# Antibody Fv substitutions against the nucleoid-associated protein DSM19430T_32540

Target, the bacterial nucleoid-associated protein DSM19430T_32540: MRGMNDMLRQAQQMQRKMTELQDQLGTRTVEATSGGGMVAVVCNGKQDILSIKIDPAAVDPSDVDMLQDLVLTAINEAIRQSKAMVEKEMGAITGGMKIPGLF

Starting Fv: VH: QVQLVQSGAEVKKPGASVKVSCKGSGYTFESHNLHWVRQAPGQRLEWIGEIAVGVRRTYYNQKFKGRVTLTVDISASTAYMELSSLRSEDTAVYYCARVGMSESGDLFFDVWGQGTLVTVSS VL: DVVMTQSPLSLPVTPGEPASISCRSSQSLVNGQGLSRLNWYLQKPGQSPQLLIYGASNRFSGVPDRFSGSGSGTDFTLKISRVEAEDVGVYYCMQMRYLPLTFGQGTKVEIK

The site combined a helical face of the target (Met66 to Gln81), a strand carrying Glu31, Thr33 and Ser34, a glycine loop (Gly35 to Gly37) leading to Met38, and a patch from Lys53 to Ala57. VH covered the helix and strand, VL covered the patch, and both reached the loop.

Binder residues are marked VH or VL, and numbering is sequential along each chain rather than following an antibody scheme. All structures and binding outcomes here came from a structure prediction model, and none was measured.

## 1. VL Tyr98Gln

VL Tyr98Gln was predicted to be very damaging, so the starting design was kept. This CDR-L3 tyrosine had rested against target Ala57, and with glutamine the model found no reliable pose. A flexible polar amide is probably a poor replacement for a broad ring over a small nonpolar side chain.

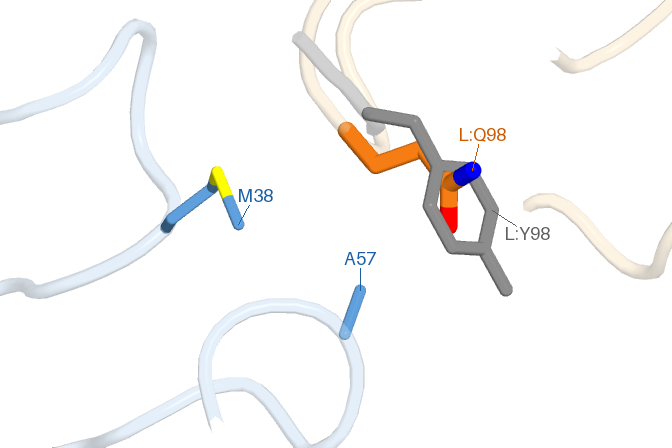
VL Tyr98Gln, with the old side chain in gray, the new one in orange, and target Met38 and Ala57 in blue. These views use one predicted model apiece and draw its polar contacts as dashes; the discussion ignores those that don't recur across predictions.

## 2. VH Val99Gln

Predicted binding improved with VH Val99Gln, which was carried forward. Valine at this CDR-H3 position had made no consistent target contact, whereas glutamine hydrogen-bonded to target Thr33. Its extra reach and polar tip plausibly explain the gain. Elsewhere, VH Tyr59 gave up its packing on target Gly35, settled against target Asp69 and added a hydrogen bond to that residue's backbone.

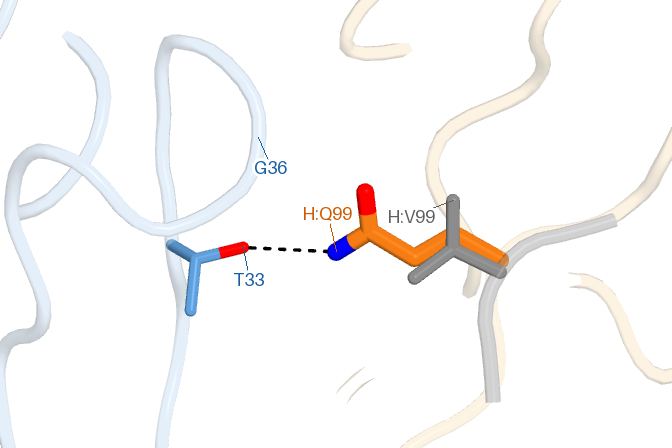
VH Val99Gln beside target Thr33 and Gly36.

## 3. VH Gln99Asn

The calculation strongly disfavored VH Gln99Asn relative to the best design so far, and glutamine stayed. Asparagine keeps the amide but is one methylene shorter, so it may have fallen short of target Thr33. No dependable pose emerged. Since valine had managed without that hydrogen bond, an amide left without a partner may have been an added cost.

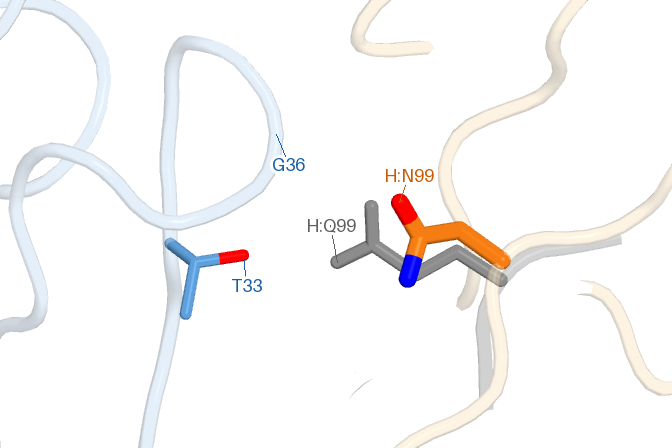
VH Gln99Asn with target Thr33 and Gly36.

## 4. VL Tyr98Phe

VL Tyr98Phe left predicted binding essentially unchanged and was not adopted. Phenylalanine lay against target Ala57 just as tyrosine had. The two differ only by a hydroxyl, which suggests that the ring did the useful work here.

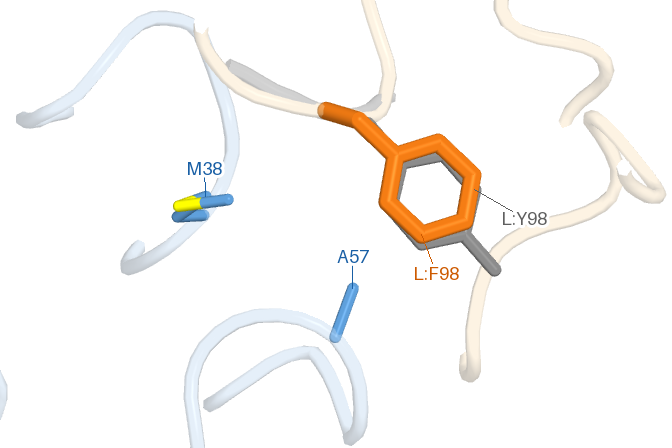
VL Tyr98Phe near target Met38 and Ala57.

## 5. VL Tyr98Arg

The predicted effect of VL Tyr98Arg was negative, so tyrosine remained. Arginine still contacted target Ala57, but VH Tyr59 returned to target Gly35 and lost its packing and backbone hydrogen bond with target Asp69. Taken with glutamine and phenylalanine, this points to a preference for an aromatic ring, which arginine's long chain may imitate only in part.

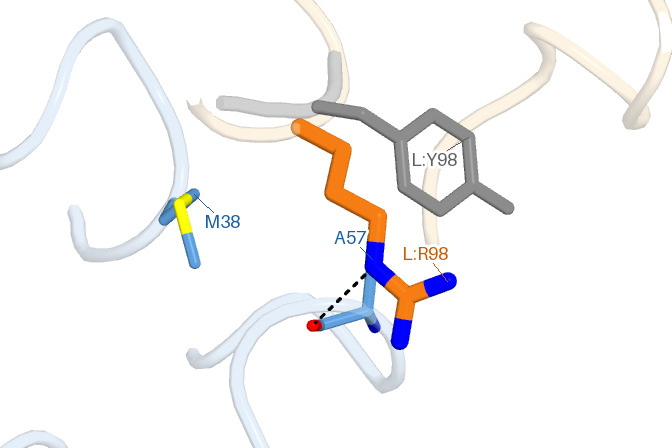
VL Tyr98Arg alongside target Met38 and Ala57.

## 6. VL Arg97His

With VL Arg97His, predicted binding was sharply reduced, and the substitution was dropped. The CDR-L3 arginine had both packed against target Asp55 and formed a salt bridge with it, while the variant could not be placed with confidence. Histidine is shorter and mostly uncharged at neutral pH, so it probably could not sustain that ion pair.

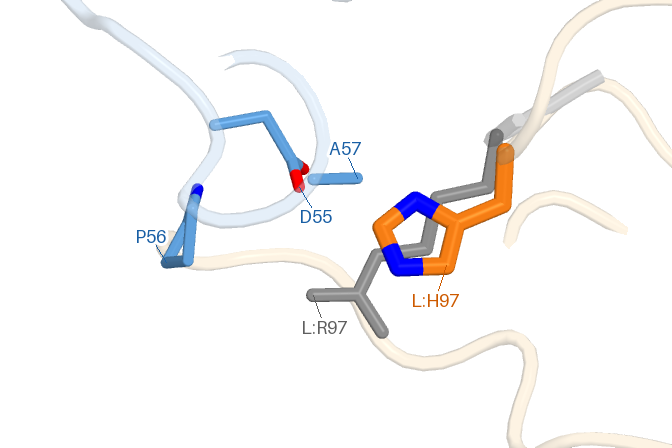
VL Arg97His with target Asp55, Pro56 and Ala57.

## 7. VH Gly54Lys

VH Gly54Lys had a large negative predicted effect, and glycine was retained. This CDR-H2 residue had only grazed target Glu77 and Arg80, and lysine yielded no trustworthy pose. Although lysine could in principle pair with the glutamate, it may have been crowded or repelled by the arginine. The loop might also need glycine's backbone freedom.

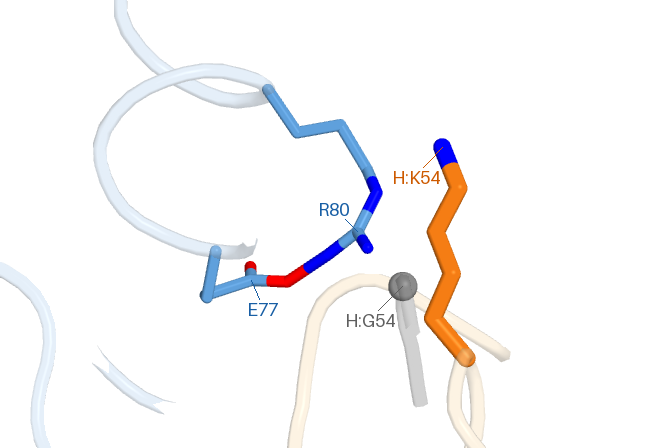
VH Gly54Lys beside target Glu77 and Arg80.

## 8. VH Arg57Tyr

VH Arg57Tyr was disfavored by the calculation and set aside. Arginine in CDR-H2 had lain against target Asp69 and Thr73, forming a salt bridge to the aspartate. Tyrosine kept only the threonine contact, and VH Tyr59 also stopped packing against target Asp69. The likely cost was the loss of a positive partner for this acidic part of the helix.

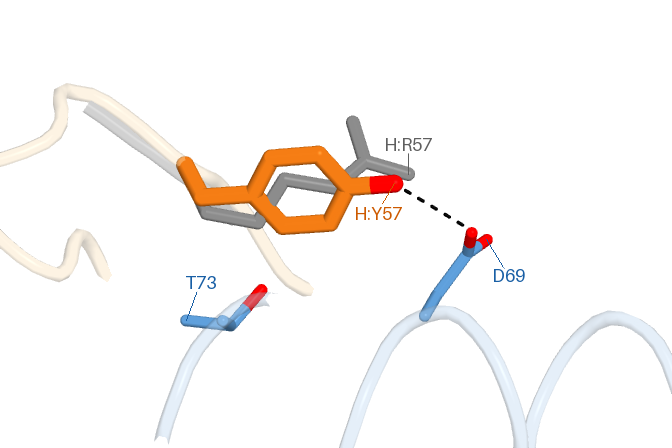
VH Arg57Tyr near target Asp69 and Thr73.

## 9. VL Arg37Asp

Predicted binding was greatly reduced by VL Arg37Asp, so arginine stayed. It had merely brushed target Gly37 from CDR-L1, yet the variant had no convincing pose. So slight a contact does not explain the result, although reversing a charge near a site with several acidic residues could have contributed.

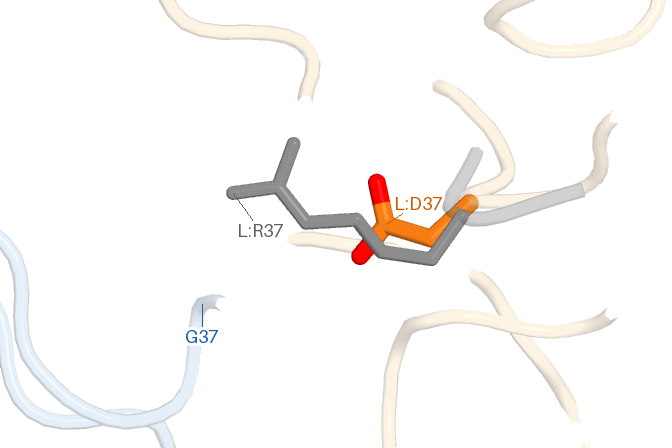
VL Arg37Asp laid onto the earlier design's pose, with target Gly37.

## 10. VH Ser31Asp

VH Ser31Asp was predicted to be advantageous and joined VH Val99Gln in the best design so far. Serine in CDR-H1 had made only marginal contact with target Arg80 and Gln81. Aspartate formed a salt bridge with the former and a backbone-mediated hydrogen bond with the latter. It also sat near the like charge of target Glu77, but the new attractions apparently outweighed that repulsion.

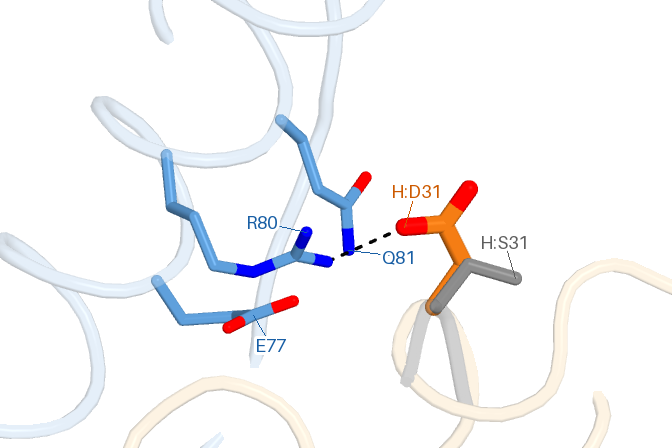
VH Ser31Asp with target Glu77, Arg80 and Gln81.

## 11. VL Gly32Ile

VL Gly32Ile was predicted to be tolerated, with no clear gain, and was not carried forward. Glycine in CDR-L1 had scarcely reached target Asp55 and Pro56. Isoleucine packed against both and made a backbone-mediated hydrogen bond with the aspartate. The contacts do not explain the lack of benefit, though strain from replacing a loop glycine might have offset them.

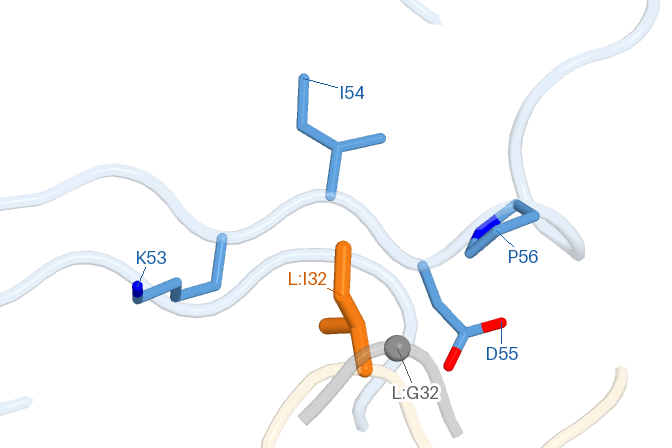
VL Gly32Ile alongside target Lys53, Ile54, Asp55 and Pro56.

## 12. VH Ala52Val

The calculation favored VH Ala52Val, and it was added to the best design so far. Alanine in CDR-H2 had hardly touched target Thr73, while valine packed against both Thr73 and Glu77. Two extra methyl groups seem to have filled spare room beside the helix. VH Asn33 also gained another hydrogen bond to target Thr33, and VH Tyr59 gained contact with target Ser34.

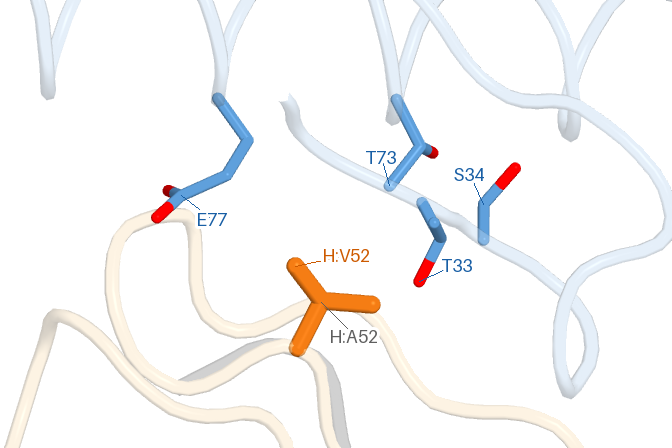
VH Ala52Val among target Thr33, Ser34, Thr73 and Glu77.

## 13. VH Glu30Gln

The predicted effect of VH Glu30Gln was about neutral, so glutamate remained. At this CDR-H1 position, both residues leaned on target Arg80 and made a backbone-mediated hydrogen bond with it. Neither interaction requires a negative charge, which probably explains the tolerance.

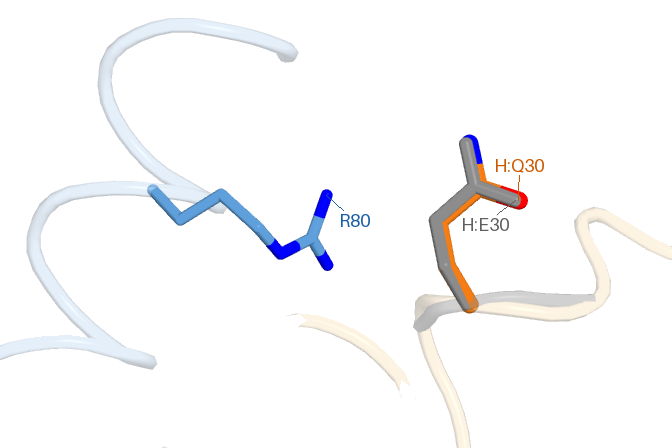
VH Glu30Gln beside target Arg80.

## 14. VH Val52His

VH Val52His was predicted to be severely damaging, and valine was kept. Histidine still touched target Thr73 but exchanged contact with Glu77 for Ser34. VH Asn33 lost both hydrogen bonds to target Thr33, suggesting that the ring was too bulky and disturbed the neighboring strand contacts. VH Asp31 no longer sat close to target Glu77, but any relief of repulsion was evidently insufficient.

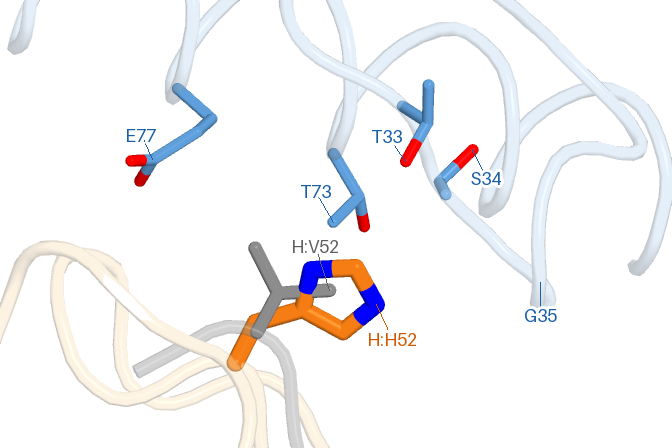
VH Val52His among target Thr33, Ser34, Gly35, Thr73 and Glu77.

## 15. VH Tyr59Lys

VH Tyr59Lys was heavily disfavored by the calculation and discarded. This CDR-H2 tyrosine had packed against target Ser34, Gly35, Met66 and Leu70, while hydrogen-bonding to Thr73 and to both the side chain and backbone of Asp69. With lysine, no credible pose was found. Even with an aspartate nearby, a flexible cation probably could not replace the ring and its well-placed hydroxyl.

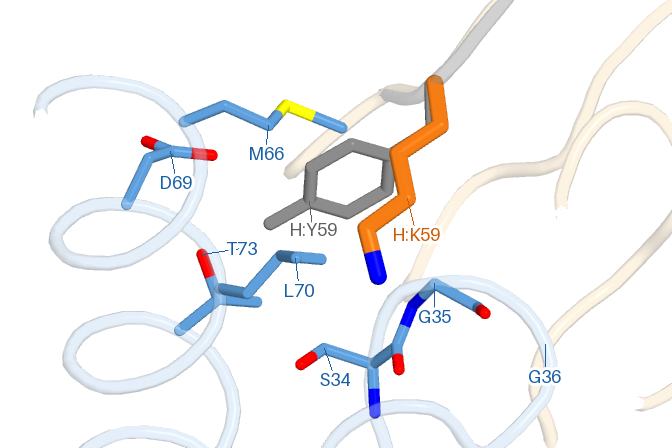
VH Tyr59Lys laid onto the earlier design's pose, with target residues including Ser34, Gly35, Met66, Asp69, Leu70 and Thr73.

## 16. VH Asn33His

VH Asn33His reduced predicted binding, so asparagine stayed in CDR-H1. It had hydrogen-bonded to both the backbone and side chain of target Thr33, whereas histidine kept only the backbone bond. VH Glu50 also lost its packing and hydrogen bond with target Gly35, and VH Asp31 was no longer near target Glu77. The compact amide appears to have suited this polar network better than a ring.

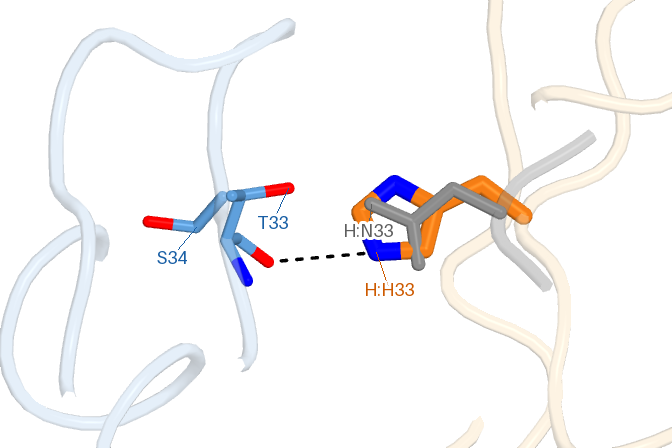
VH Asn33His with target Thr33 and Ser34.

## The final design and what the predictions favor

The best design overall carried VH Ser31Asp/Ala52Val/Val99Gln with VL unchanged. Its predicted binding was greatly improved over the start, and its interface was modelled with confidence.

Final Fv: VH: QVQLVQSGAEVKKPGASVKVSCKGSGYTFEDHNLHWVRQAPGQRLEWIGEIVVGVRRTYYNQKFKGRVTLTVDISASTAYMELSSLRSEDTAVYYCARQGMSESGDLFFDVWGQGTLVTVSS VL: DVVMTQSPLSLPVTPGEPASISCRSSQSLVNGQGLSRLNWYLQKPGQSPQLLIYGASNRFSGVPDRFSGSGSGTDFTLKISRVEAEDVGVYYCMQMRYLPLTFGQGTKVEIK

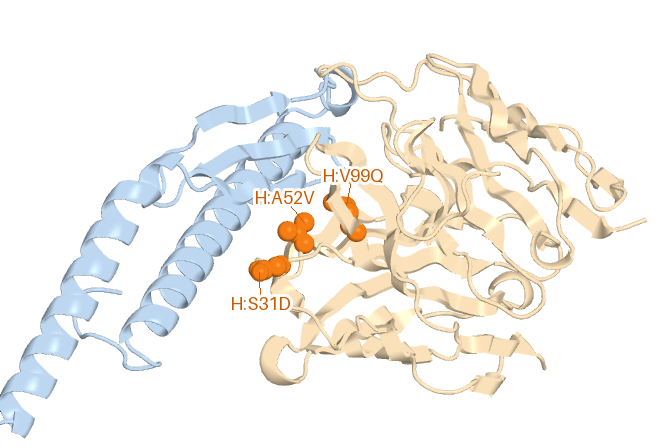
The whole final complex, with the target in pale blue, the binder in pale orange and the side chains that differ from the start as orange spheres.

Along the target helix, the predictions favored tyrosine at VH 59 for combined packing and hydrogen bonding, and a compact hydrophobe at VH 52, where valine beat both alanine and histidine. Target Thr33 was best served by amides of suitable length, VH Asn33 and VH Gln99, while target Ala57 was best covered by an aromatic ring at VL 98.

They also favored local charge pairing: VH Asp31 with target Arg80, VH Arg57 with target Asp69, and VL Arg97 with target Asp55. There was some latitude at VH 30 and VL 32, which accepted glutamine and isoleucine respectively.

The predictions argued against breaking the arginine salt bridges, replacing the rings at VH 59 or VL 98 with flexible polar side chains, shortening VH Gln99, or placing histidine at VH 33 or VH 52. Lysine at VH 54 and aspartate at VL 37 were also strongly disfavored, even though the residues they replaced made little contact with the target.